Nanobody variants against a Holdemanella SIS domain-containing protein

The target is an SIS domain-containing protein from Holdemanella, possibly a single domain of it.

Target sequence: MTIRNINVEQLNVILSLIQNAKHVLVCAVGNTIPVVLDCMFKFNEIGISTFTSTIWENQASYALGLDSNDVVIAISNSGESSQVLAVFREMKKRHVHTIGITNTLEDSQDQISQCEELYASLKV

Starting nanobody, numbered sequentially rather than by an antibody scheme: EVQLVESGGGLVQPGGSLRLSCAASGFTFSDYWMYWVRQAPGKGLEWVSEINRDGSTIKYADSVEGRFTISRDNAKNTLYLQMNSLRPEDTAVYYCAKLVSIYLNGGIELDSRGQGTLVTVSS

Predicted structure:
Amino acid sequence: MTIRNINVEQLNVILSLIQNAKHVLVCAVGNTIPVVLDCMFKFNEIGISTFTSTIWENQASYALGLDSNDVVIAISNSGESSQVLAVFREMKKRHVHTIGITNTLEDSQDQISQCEELYASLKV
Amino acid sequence: EVQLVESGGGLVQPGGSLRLSCAASGFTFSDYWMYWVRQAPGKGLEWVSEINRDGSTIKYADSVEGRFTISRDNAKNTLYLQMNSLRPEDTAVYYCAKLVSIYLNGGIELDSRGQGTLVTVSS
């Protein structure tokens, strides 16, 4: 059973998942790759062990080694990437928590701002 | 195989109390945020309560706050919902669920595998 659009304070849950994760994978393809590279750099700067790659297959291979102590963050435009969705399906099967970030205005600045908000919140 | 088995439902008069249990197996229970959701007859699913891994963060829907208490026992792989001051509008099938996915701009995906437990509040 999948339940969506519940009125929950998503930010607090997301921050708790990231703070408690042993490893974080940040996934994206295409033109969102620069966003995930920036996110990886910032998270590692504050001690959150974070991986990504400009090569999709490296992201996917890393994901296969994750478990319920880990988190996958996926950044996509409008949630349409079949590769990112396939990773989410595999993470669900392996009981790895997943966090989704989608572009609500088709502007990559929204995704940069959302990652900056997470970074600023985790830093404190 | 993930299993979540709800129990403790029944028929109770308004103002009464019930304690629901959810026995978990097939996954590491202590690694998951857990939820209670309910479905009243002929209506959609409604979120009731959430609890983090160690019970330090707890939240309730406005309609049940002050009357319901969520708890967990990670040594027994069990989630609980203590329901006090029950009202006819609490009549529903209650399900426990584990967190799967959460989206920054809205939405949460929960995995519920049980048949639920029916709570009927009626005089």

All structures and binding effects described here are predicted by computation, not measured in a laboratory.

Problem: What does L99->G/Y103->I, in CDR3, do to the starting nanobody?

Solution: Computed binding goes down sharply, and the start remains the running best. Originally, binder L99 rests against target L17 and H97, and binder Y103 against target F88 and G100. The variant cannot be placed reliably on the target. Lost nonpolar packing is a plausible cause, though either mutation could be responsible.

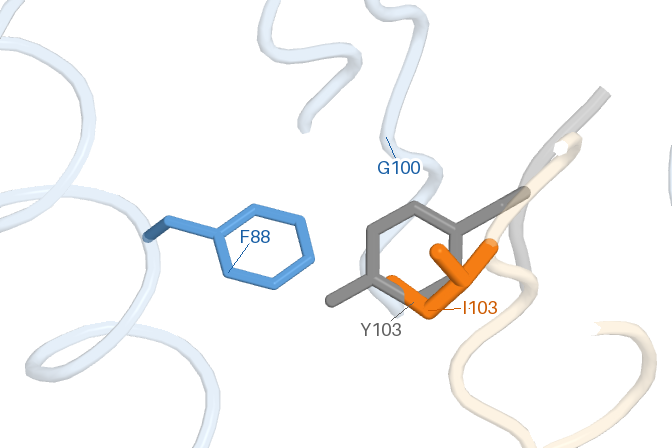
Y103->I beside target F88 and G100, with the old side chain gray, the new one orange and target residues blue. Each close-up shows one of several predicted models, with close polar atoms joined by dashes; the text follows the consensus of the predictions, so the two can differ.

Problem: How does the CDR3 pair L99->Y/G107->Q fare?

Solution: It is computed to be strongly unfavorable and is dropped. Tyrosine replaces the leucine lying against target L17 and H97, and glutamine replaces a glycine that grazes target N5 and Q10. Both add bulk, so crowding is possible, but there is no dependable model of the complex to confirm it.

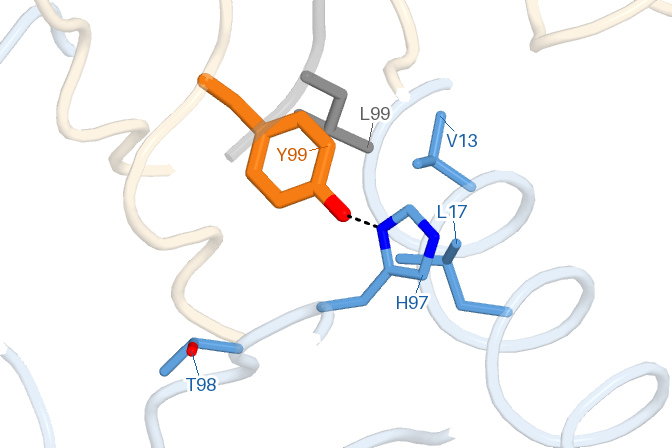
L99->Y near target V13, L17, H97 and T98.

Problem: What follows from I58->T/I102->V, in CDR2 and CDR3?

Solution: Computed binding goes up, making this the running best. Binder position 58 has no stable contact before or after. Binder V102 loses target I99 but keeps the packing against target Q10, V13 and I14 and the backbone hydrogen bonds with target T98 and G100. Elsewhere, binder D31 and V100 gain hydrogen bonds to target H97 and T98 respectively, while binder L99 leaves H97. The smaller valine may let the loop settle better, although neither mutation is tested alone.

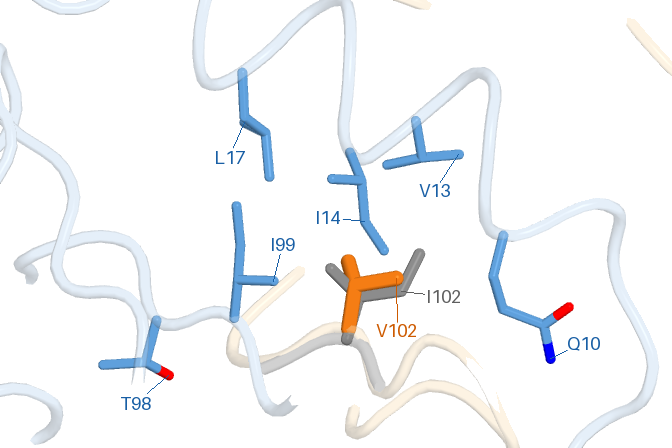
I102->V among target Q10, V13, I14 and I99.

Problem: Does D111->S in CDR3 make a difference?

Solution: Computed binding is about level, so the running best stands. Aspartate and serine both only brush target M1, which suggests that the charge here matters little.

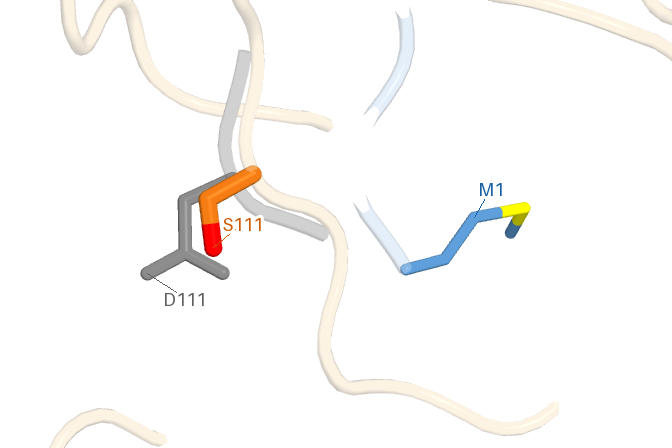
D111->S next to target M1.

Problem: What happens with S101->T/L110->V in CDR3?

Solution: Computed binding goes down steeply, and the pair is set aside. Binder T101 keeps the hydrogen bond to target T98 and adds packing there and against target F88 and K92. However, binder V110 loses the backbone bond that leucine makes with target I3. The nanobody shifts, and despite some new contacts, CDR1 loses its hydrogen bonds to target S68, H95 and H97. These losses appear to outweigh the gains.

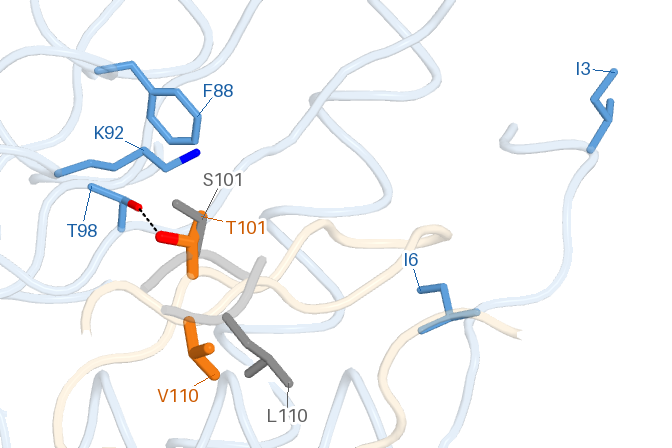
S101->T/L110->V with target I3, I6, F88, K92 and T98.

Problem: How does the design respond to D31->E in CDR1?

Solution: The mutation is computed to be roughly neutral and is not kept. The longer acid still hydrogen-bonds to target S68, but its backbone no longer bonds to target H97, a contact that seems dispensable.

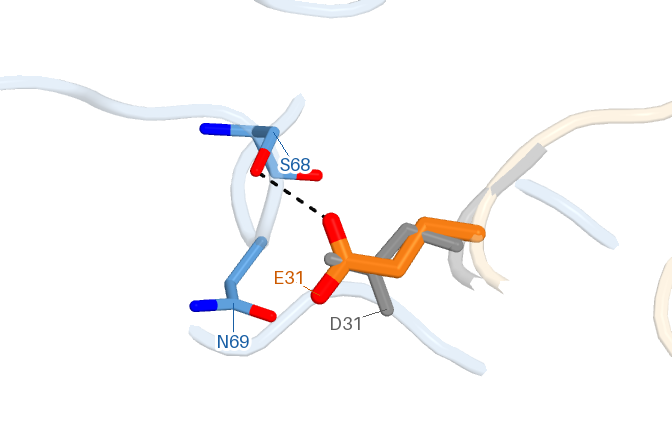
D31->E beside target S68 and N69.

Problem: What is the effect of E50->D/Y103->W, in CDR2 and CDR3?

Solution: This round is computed to be unfavorable, leaving the running best in place. The shorter binder D50 gives up faint contact with target V8 and V13. Binder W103 covers target F88 and T102 as well as G100, the tyrosine's partner, but the backbone bond between binder L110 and target I3 disappears. The broader ring may not make up for what is lost.

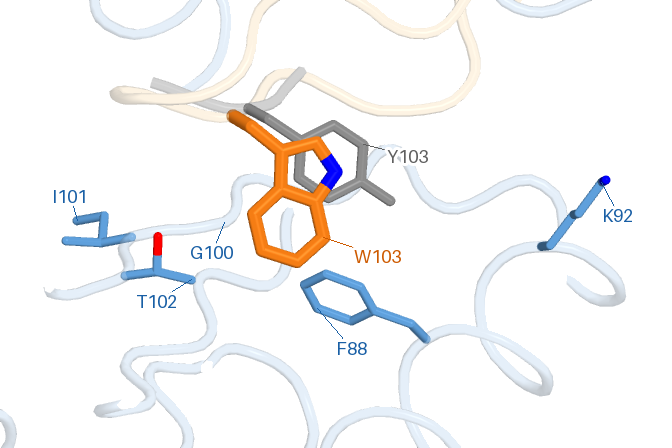
Y103->W with target F88, G100 and T102.

Problem: What does Y103->Q do on its own?

Solution: Computed binding hardly moves, and tyrosine stays. Glutamine lies against target G100 just as tyrosine does. Binder S101 gains a hydrogen bond to the target backbone at T98, while binder N105 loses one at target T102. An aromatic ring therefore seems unnecessary here.

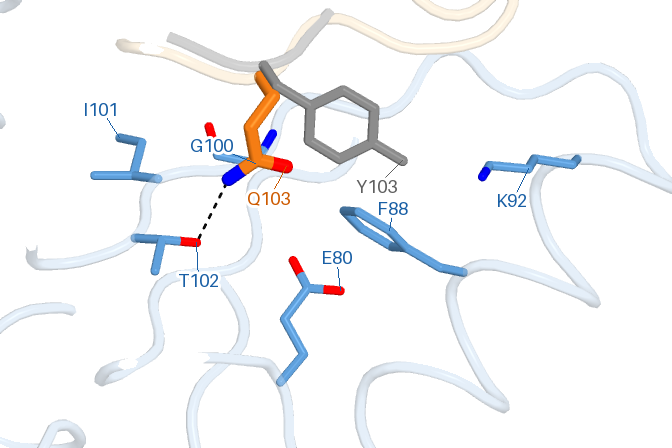
Y103->Q near target F88, G100 and T102.

Problem: Where does G106->S/L110->D in CDR3 lead?

Solution: It is computed to be highly unfavorable and is discarded. In the running best, binder G106 skims target Q10, and binder L110 pairs its backbone with target I3. The variant has no trustworthy bound arrangement. A charge near the nonpolar target I3 and I6 could be costly, as could the loss of glycine's flexibility.

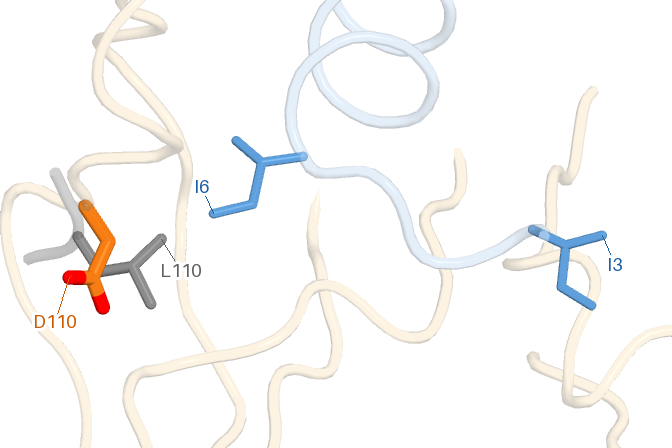
L110->D beside target I3 and I6.

Problem: How does L104->F/E109->Y, also in CDR3, compare with the running best?

Solution: Computed binding goes down, so neither mutation is kept. Binder F104 retains target I14 and the backbone bond with target G100, trading target I101 for L11, Q114, E117 and L118. Binder Y109 still touches target T2 but cannot form glutamate's salt bridges with target R4 and K92. Those charge pairs may be worth more than the added packing.

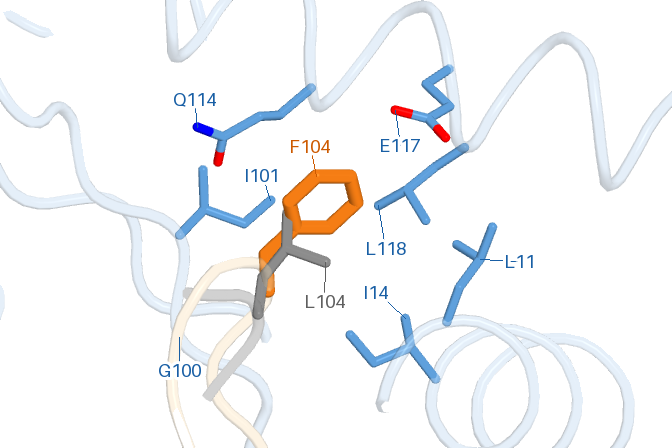
L104->F among target L11, I14, Q114, E117 and L118.

Problem: What comes of the CDR3 mutations V102->W/G106->H?

Solution: Together they are computed to be very unfavorable, and the running best holds. Binder W102 keeps valine's contacts and adds target L17 and I99, while binder position 106 swaps a glancing contact with target Q10 for one with T102. Elsewhere, binder K59 loses its salt bridge with target E9, and binder W33 and Y95 part from target S16 and M1. The extra bulk may disturb how the rest of the nanobody sits.

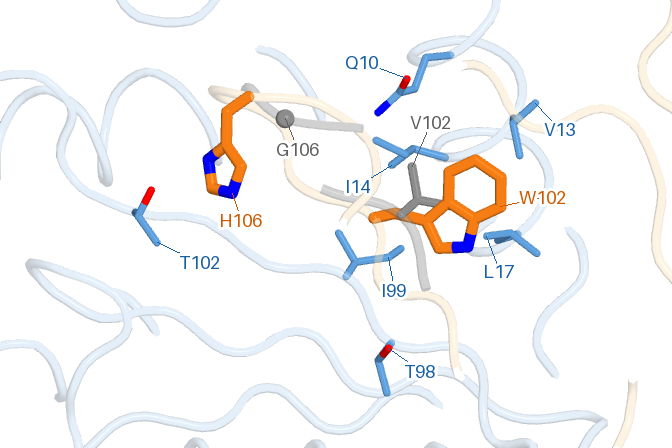
V102->W/G106->H with target Q10, V13, I14, L17, I99 and T102.

Problem: And what about V102->P alone?

Solution: Computed binding goes down heavily, and valine stays. Binder V102 nestles against the target helix at Q10, V13 and I14 while its backbone bonds with target T98 and G100. Proline lacks the amide hydrogen for such pairing and restricts the backbone, which probably explains why no reliable complex emerges.

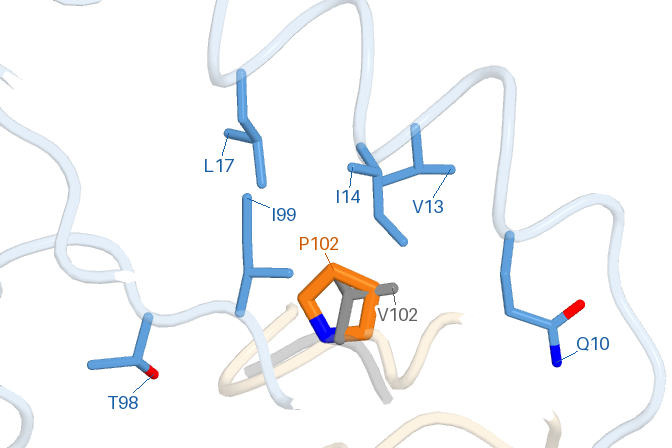
V102->P near target Q10, V13, I14 and T98.

Problem: What does Y32->G in CDR1 do?

Solution: It is computed to be favorable and joins the running best. Tyrosine lies against target S68, H95 and H97 and hydrogen-bonds to the H95 backbone, whereas glycine only grazes H97. However, binder F27 now reaches target H95, binder L99 regains target H97, and binder L104 meets target L11. Removing the ring may give other side chains room to fit.

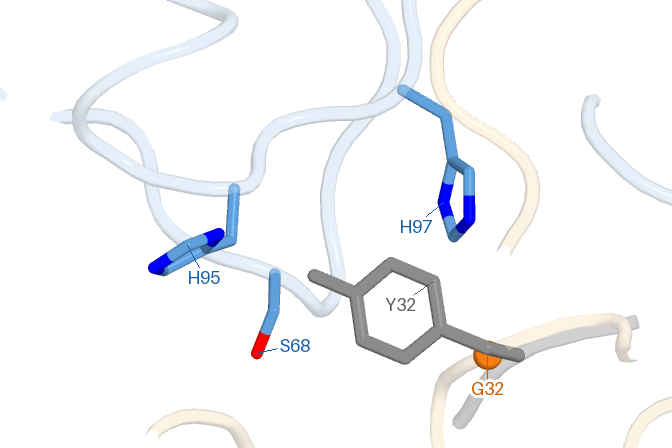
Y32->G beside target S68, H95 and H97.

Problem: How does D31->N/I108->K, in CDR1 and CDR3, turn out?

Solution: Computed binding goes up, and both mutations are carried forward. Binder N31 keeps its contacts with target S68 and adds hydrogen bonds to that residue's backbone and to target N69. Binder K108 keeps the backbone bond with target N5, adds one with target I6, touches target Q10, and hydrogen-bonds to the backbone of target V8 in place of isoleucine's packing there. The richer polar network is a likely reason, but the credit cannot be divided between the mutations.

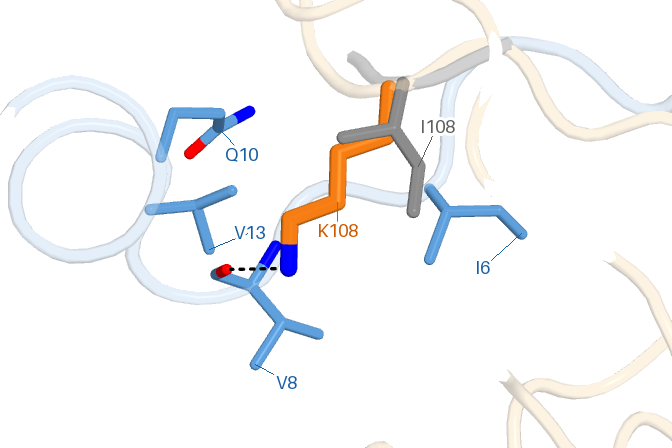
I108->K with target I6, V8, Q10 and V13.

Problem: What results from L110->V/D111->Y in CDR3?

Solution: Computed binding goes down by a wide margin, so the running best is unchanged. Beforehand, binder L110 bonds through its backbone with target I3 and leans on target I6, while binder D111 scarcely reaches target M1. The variant's placement is too uncertain to interpret. Every round that replaces L110 fares much worse, which points to the leucine, though a second mutation is always present.

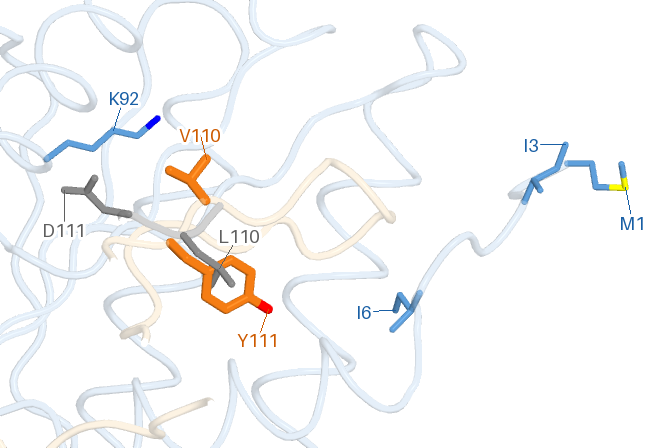
L110->V/D111->Y near target M1, I3, I6 and K92.

The best design overall carries D31->N/Y32->G/I58->T/I102->V/I108->K. Its computed binding is far better than that of the start, and its interface is predicted with confidence.

Its sequence: EVQLVESGGGLVQPGGSLRLSCAASGFTFSNGWMYWVRQAPGKGLEWVSEINRDGSTTKYADSVEGRFTISRDNAKNTLYLQMNSLRPEDTAVYYCAKLVSVYLNGGKELDSRGQGTLVTVSS

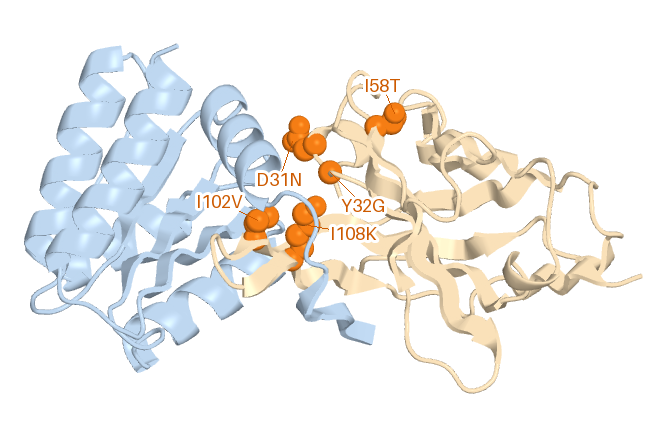
The whole final complex, with the target pale blue, the binder pale orange and side chains that differ from the start as orange spheres.

The predictions favor a CDR3 that pairs its backbone with two target strands. Binder positions 100, 102 and 104 bond with target T98 and G100, while binder positions 108, 110 and 112 follow target M1 to I6. The preferred side chains are moderately sized and nonpolar at binder V102 and L104, against the target helix, and at binder L99 and L110. Around them, the models favor an acid at binder 109 for target R4 and K92, a base at binder 59 for target E9, hydrogen-bonding residues at binder 31 and 108, and glycine over tyrosine at binder 32. Most of these preferences rest on paired mutations or on contacts alone.

Binder positions 103 and 111 are predicted to tolerate glutamine and serine respectively. The predictions argue against proline at binder 102 and, less directly, against a bulky ring there, replacing binder L99 or L110, or removing the charge of binder E109. They give no reward for extra local packing that comes at the expense of strand pairing or salt bridges.